Substitutions in a minibinder against a bacterial four-helix bundle copper-binding protein

The target is a bacterial four-helix bundle copper-binding protein: MKSGYEECIKACRECLEACNHCFDKCLMEEEAGMMAECIRLDRECAEMCGYAIQAMTRNSPYAEDICQLCAKVCEACGNECSQHKHDHCQFCAESCFACAEACRKMAS

The starting binder, and first baseline, is: SLAERARDLQKFINKFNKVIAELMERYPDVALILVRKEIAYLKKKLREDKDLSEEEKRLIREQLKLLDKTEKELEKLVAEQEKRQKKANQ

Co-folded model of the target and the binder:
Amino acid sequence: MKSGYEECIKACRECLEACNHCFDKCLMEEEAGMMAECIRLDRECAEMCGYAIQAMTRNSPYAEDICQLCAKVCEACGNECSQHKHDHCQFCAESCFACAEACRKMAS
Amino acid sequence: SLAERARDLQKFINKFNKVIAELMERYPDVALILVRKEIAYLKKKLREDKDLSEEEKRLIREQLKLLDKTEKELEKLVAEQEKRQKKANQ
């Protein structure tokens, strides 16, 4: 595994977990329809983070490009989740922003 | 005002339907869960919210008709997704 990936992998793993938790909690809400965009982005972000982890752990020649895309998806997810007052949304937003930051550093 | 409430409800309906349309292709299982929960929520709202205006009730009833159709379409898409996943795993 290339030097420098460990920090980004950790950030992606934490973001994936926060997004999946937020996804589950948002779907449990009686008013889940109000959370629909958050739920959509949680799903996309978690999947993108998982893909980025795989690319980094196998030293894919495309790992940096994948992380660049991952940062964009994480930023979008963080922006949406930050608009909702639920603790799981706020934690997810912070995790997404931290992951976007880590991914940008890795891809730069 | 009641006019503002109806416009806000229409905005929510439009946003919800757009998100469902975006989900249908890749995540029809998630879209189906959301549609079913929204159907249940709107039915409960019609039954229990005594403060709804007639325009709000009309918008909700129209949305429920659309969501019933969307649910059936999503059930087909989920069945197709499950069939493709099952074939890929064999």
């Amino acid at each position: 595994m290339k030097s420098g990936y460990e920090e980004c992998i950790k950030a992606c793993r934490e973001c994936l977990e926060a997004c999946n938790h937020c996804f589950d909690k948002c779907l449990m809400e009686e008013e889940a329809g109000m959370m629909a965009e958050c739920i959509r982005l949680d799903r996309e972000c978690a999947e993108m983070c998982g893909y980025a982890i795989q690319a980094m752990t196998r030293n894919s020649p495309y790992a940096e490009d994948i992380c660049q895309l991952c940062a964009k998806v994480c930023e979008a997810c963080g922006n949406e989740c930050s608009q909702h007052k639920h603790d799981h949304c706020q934690f997810c937003a912070e995790s997404c922003f931290a992951c976007a930051e880590a991914c940008r550093k890795m891809a730069s | 005002s009641l006019a503002e409430r109806a416009r806000d409800l229409q905005k929510f309906i439009n946003k919800f339907n757009k998100v469902i349309a975006e989900l249908m292709e890749r995540y029809p299982d998630v879209a189906l869960i959301l549609v079913r929960k929204e159907i249940a929520y709107l039915k409960k709202k019609l039954r229990e919210d005594k403060d709804l205006s007639e325009e709000e009730k009309r918008l909700i009833r129209e949305q429920l008709k659309l969501l019933d159709k969307t649910e059936k379409e999503l059930e087909k898409l989920v069945a197709e997704q499950e069939k493709r996943q099952k074939k890929a795993n064999q």

All structures and binding outcomes here are predicted by computation, and none comes from an experiment.

Binder E22 forms a salt bridge with target R40 near the like-charged E37, and binder Y41 rests against target E31. Is the E22D, Y41K variant a gain, a loss or neutral for binding?

Prediction: Loss. K41 forms a salt bridge with E31, but D22 hardly reaches R40, and binder L34 loses target I39. The shorter acid may cost more than the new charge pair returns, though neither substitution is isolated.

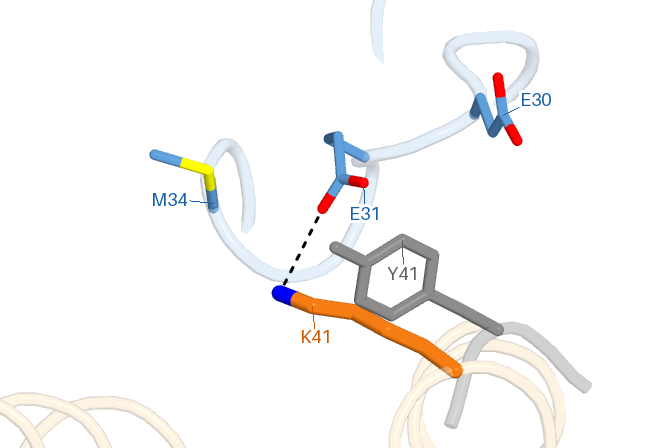
Y41K with target E30, E31 and M34, showing the old side chain in gray, the new in orange and the target in blue. In every panel, a dashed line is a polar contact in that particular model; the text follows the consensus of the predictions, so the two can differ.

Binder R26 pairs with target E47, while binder K37 hydrogen-bonds to the backbone of target L27 and E29 and lies against L27 and A32. What do R26N and K37F do to complex formation?

Prediction: It is strongly disfavored. No reliable binding arrangement emerges. Removing polar anchors from both binder helices is a plausible cause.

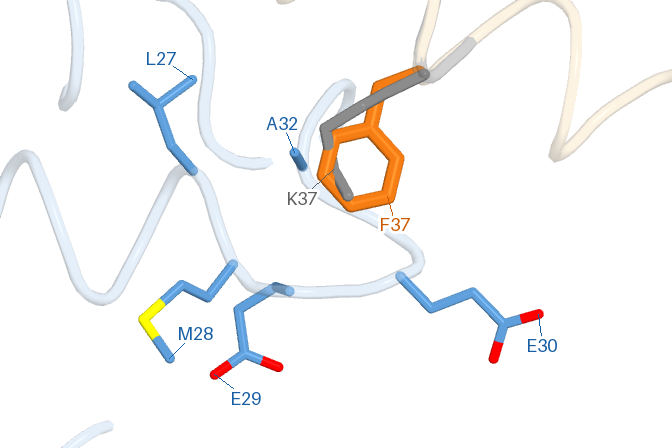
K37F laid onto the baseline pose, with target L27, M28, E29, E30 and A32.

In the binder's loop, Y27 lies against target R43 and E47 and hydrogen-bonds to E47. Nearby, binder V30 touches target F23. How do Y27V and V30W change affinity?

Prediction: They probably lower it sharply. The binder's placement becomes uncertain. Valine cannot supply the hydrogen bond and tryptophan may crowd F23, so either could be responsible.

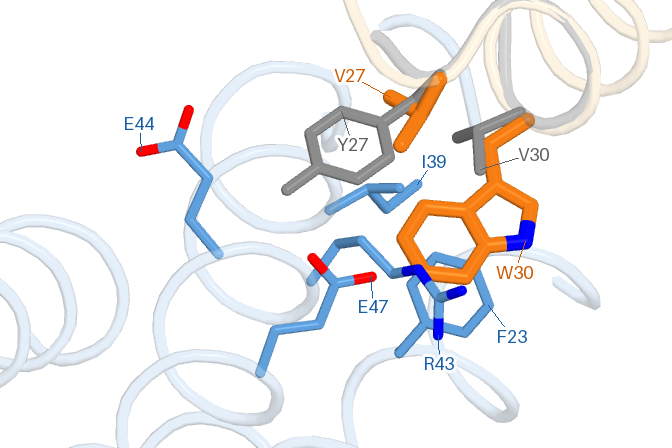
Y27V and V30W laid onto the baseline pose, with target F23, I39, R43, E44 and E47.

On the binder's second helix, V30 meets target F23 and I33 grazes target L27. Do V30K and I33Q make for a gain, a loss or no change in binding?

Prediction: A large loss. The modelled complex is too uncertain to read contacts from. Lysine may be poorly suited to a site beside the target's nonpolar F23 and positive R43, but I33Q could also contribute.

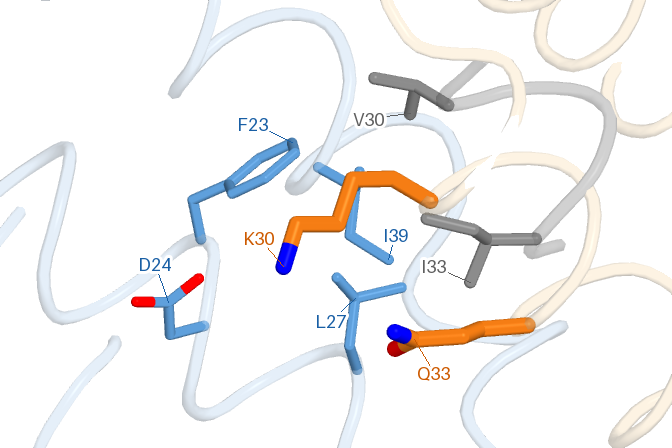
V30K and I33Q with target F23, D24, L27 and I39.

Binder L23 leans on target R40, and binder L34 nestles among target L27, A32, A36 and I39. How does complex formation respond to L23E and L34R?

Prediction: It is strongly disfavored. No dependable docking is found. Both substitutions put charge where leucine was, and burying arginine in a nonpolar patch seems especially costly, although its effect is not separated.

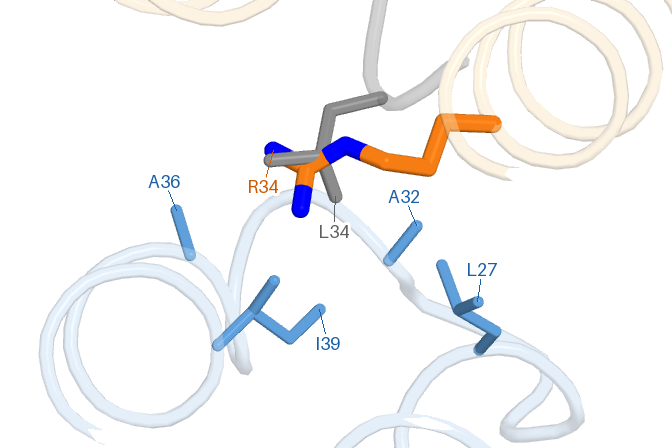
L34R with target L27, A32, A36 and I39.

F16, on the binder's first helix, covers target G33 and A36. How does F16S change affinity?

Prediction: It probably lowers it greatly. The binder no longer has a well-defined position. Glycine and alanine leave a shallow surface that a broad ring can cover, and serine is likely too small and polar to do so.

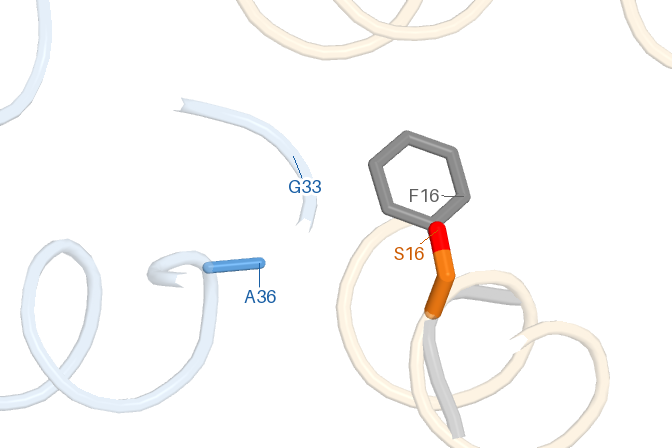
F16S with target G33 and A36.

Binder Y27 both rests on target R43 and E47 and hydrogen-bonds to E47. Is Y27H a gain, a loss or neutral for binding?

Prediction: Neutral, so Y27 stays. Histidine gives up the packing but keeps the bond to E47, which suggests that the polar link matters more here than the full size of the ring.

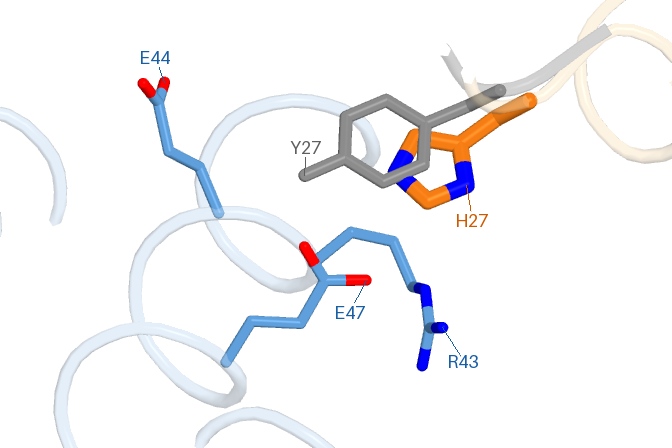
Y27H with target R43, E44 and E47.

Binder K37 reaches the backbone of target L27 and E29 while touching L27 and A32. What does K37R do to complex formation?

Prediction: It is essentially unaffected, and K37 stays. Arginine keeps the backbone hydrogen bonds and the A32 contact, though not the packing against L27. Either long, positive hydrogen-bond donor appears to serve.

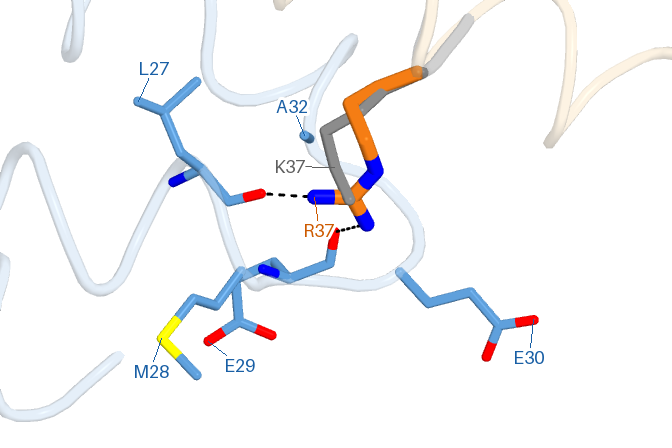
K37R with target L27, M28, E29, E30 and A32.

Binder Y27 hydrogen-bonds to target E47, and binder K37 to the target backbone. How do Y27D and K37F change affinity?

Prediction: They probably lower it steeply. No trustworthy pose results. Aspartate would bring negative charge near E47, and the phenylalanine side chain cannot donate hydrogen bonds, so both may do harm.

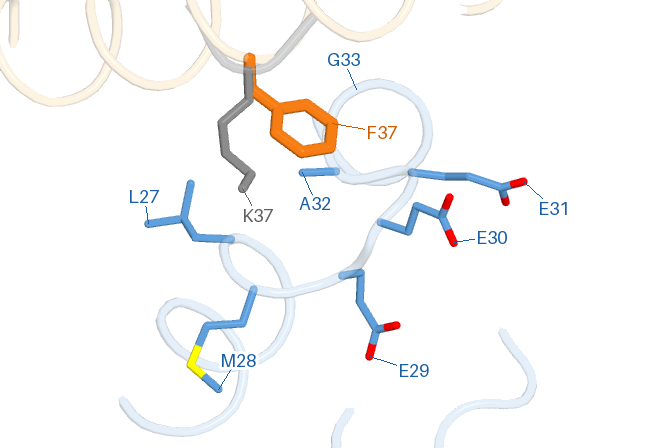
K37F with the target stretch from L27 to G33.

A40, on the binder's second helix, has no consistent contact with the target. Does A40K count as a gain, a loss or neutral for binding?

Prediction: Neutral, and it is not kept. Lysine finds no steady partner either, so the added charge presumably sits too far from the target to matter.

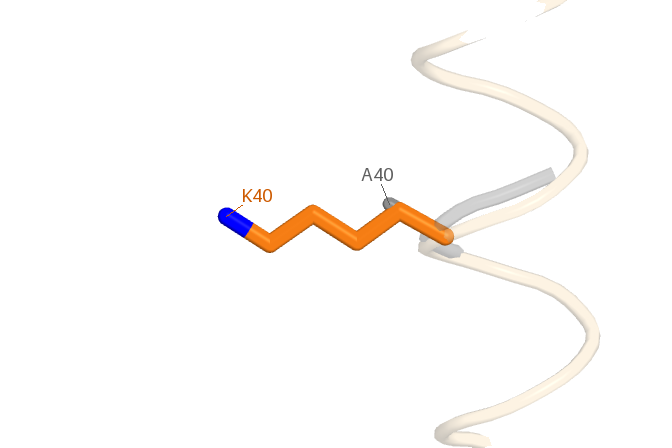
A40K, with no target residue near enough to draw.

Binder F16 lies over target G33 and A36. What effect does F16W have on complex formation?

Prediction: It is disfavored. Tryptophan stays on G33 and adds a hydrogen bond to its backbone, but leaves A36. Taken with F16S, this suggests a site that wants a ring of limited size, where an extra bond does not make up for a poorer fit.

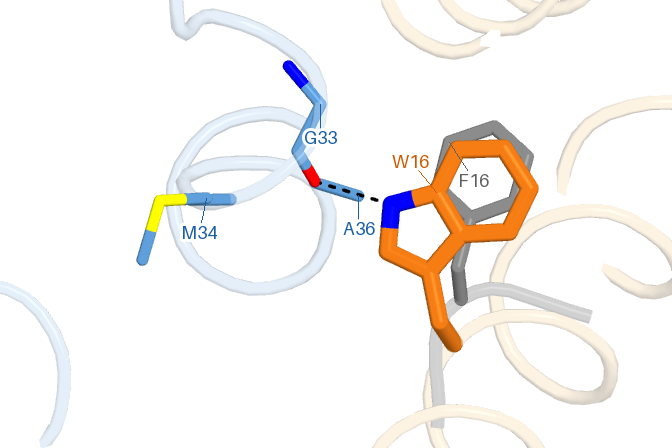
F16W with target G33, M34 and A36.

L23, on the binder's first helix, sits against target R40. How does L23M change affinity?

Prediction: It probably raises it, and L23M enters the baseline. Methionine touches the same residue, so the contacts alone do not explain the gain. Its flexible, unbranched chain may settle more closely along the hydrocarbon part of the arginine.

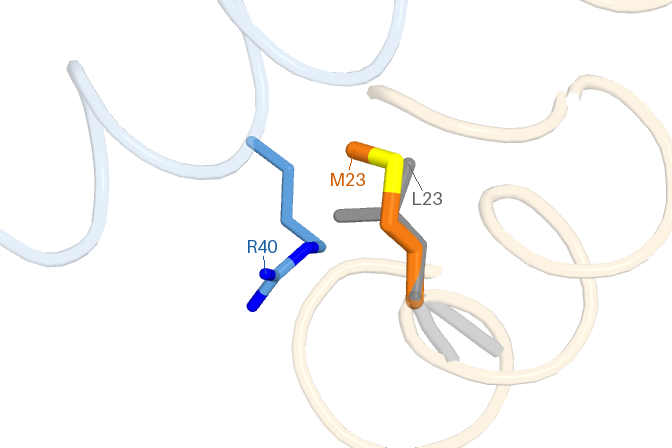
L23M with target R40.

Binder F12 covers target G33 and M34, and binder V30 touches target F23. Is the F12Y, V30T variant a gain, a loss or neutral for binding?

Prediction: Gain, and both join the baseline. Y12 keeps the same partners. T30 still meets F23 and now hydrogen-bonds to target R43, which also gains a salt bridge from binder D29. Threonine offers a hydroxyl on a valine-like shape and may organize this polar cluster, though F12Y may share the credit.

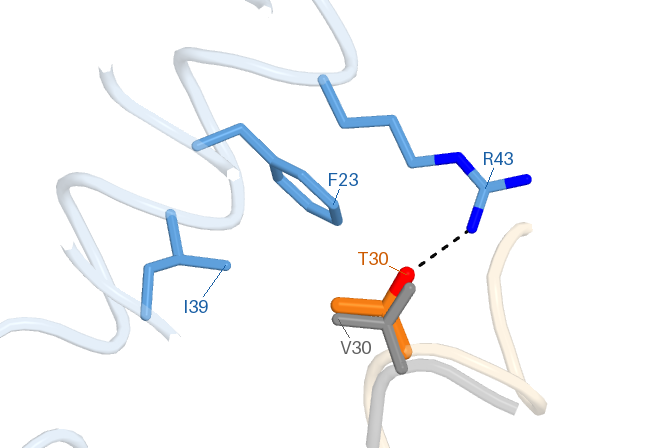
V30T with target F23, I39 and R43.

Binder N14 and K43, on the first and second helices, make no lasting target contact. What do N14D and K43E do to complex formation?

Prediction: It is about unchanged, and neither is carried forward. The new acids also stay clear of the target, which likely explains why the shift in charge is tolerated.

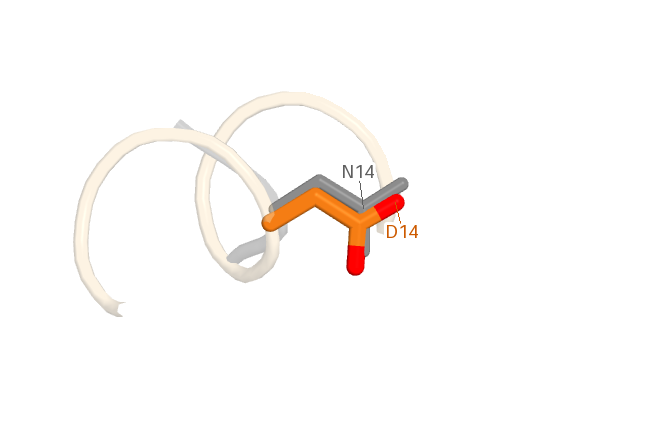
N14D, with no target residue close enough to show.

In the baseline, binder D29 forms a salt bridge with target R43. How does D29A change affinity?

Prediction: It probably lowers it. Alanine has no steady contact with the target. Because this substitution comes alone, it supports the inference that the charge pair with R43 helps hold the complex.

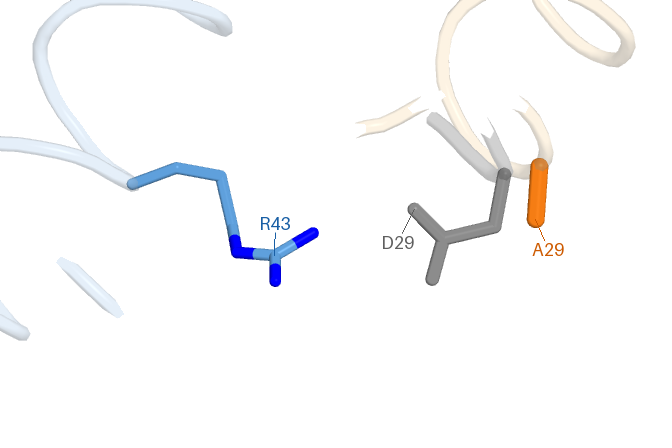
D29A with target R43.

Binder R26 forms a salt bridge with target E47, and binder Y41 leans on target E31. Are R26K and Y41L together a gain, a loss or neutral for binding?

Prediction: Gain, and both pass into the baseline. L41 keeps the E31 contact, while K26 only brushes E47 and binder F16 loses target A36. These contacts do not explain the improvement, and neither substitution can be credited alone.

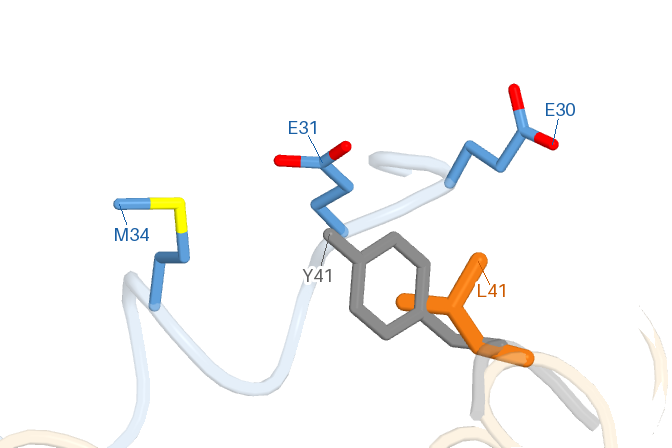
Y41L with target E30, E31 and M34.

Binder K37 now hydrogen-bonds to the backbone of target E29 and touches target A32. How does complex formation respond to K37F alone?

Prediction: It is strongly disfavored. Phenylalanine rests against target L27 but loses both the backbone bond and A32. Nonpolar contact apparently cannot replace a long, positive donor here, and K37F may account for much of the loss in the earlier pairs containing it.

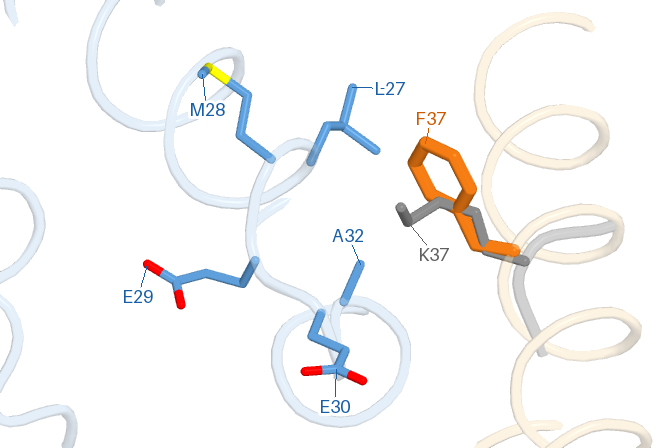
K37F with target L27, M28, E29, E30 and A32.

Binder Y27 now lies across target R43, E44 and E47 and hydrogen-bonds to E47, while binder L41 touches target E31. How do Y27W and L41R change affinity?

Prediction: They probably lower it. W27 keeps R43 and E44 but loses E47, and R41 touches target E31 and M34. Binder K15 gains contact with target E37 and a salt bridge to target E80, and binder F16 regains target A36. However, binder Y12 leaves target G33, and binder D29 and T30 lose their polar links to R43. The broken bonds around R43 and E47 may outweigh the additions, with either substitution potentially to blame.

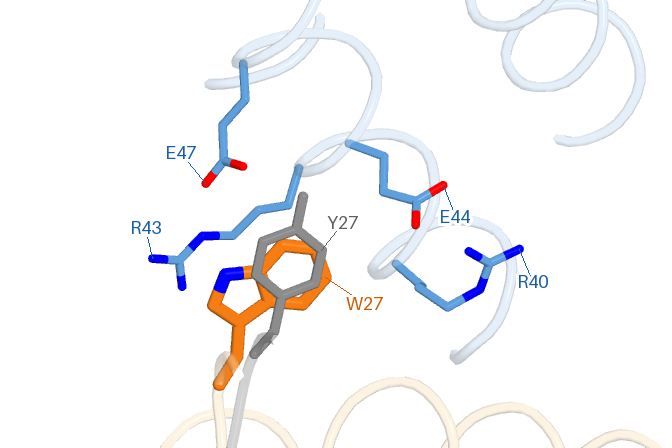
Y27W with target R40, R43, E44 and E47.

The best design overall carries F12Y, L23M, R26K, V30T and Y41L, and is predicted to bind far better than the start, with a confidently modelled interface: SLAERARDLQKYINKFNKVIAEMMEKYPDTALILVRKEIALLKKKLREDKDLSEEEKRLIREQLKLLDKTEKELEKLVAEQEKRQKKANQ

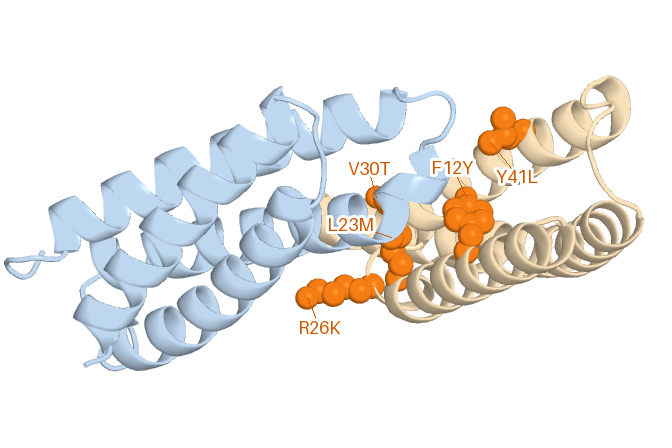
The final complex, with the target in pale blue, the binder in pale orange and side chains that differ from the start as orange spheres.

On the binder's first helix, the predictions favor aromatic rings at 12 and 16 over target G33, with phenylalanine preferred at 16. Around target R40 they favor methionine at 23, alongside binder V19 and the salt bridge from binder E22. They also favor a hydrogen-bonding ring, tyrosine or histidine, at 27 for target E47, and aspartate at 29 for target R43.

Further along the second helix, the favored design has threonine at 30 between target F23 and R43, leucine at 34 in the target's nonpolar patch, and leucine at 41 against target E31, although these positions are varied only in pairs. Lysine or arginine suits 37, where it bonds to the target backbone, and binder K44 pairs with target E30.

The predictions argue against serine or tryptophan at binder position 16, alanine at 29 and phenylalanine at 37. Less directly, they discourage a shorter acid at 22, new charges at 23, 30, 34 or 41, and any residue at 27 that gives up the bond to target E47.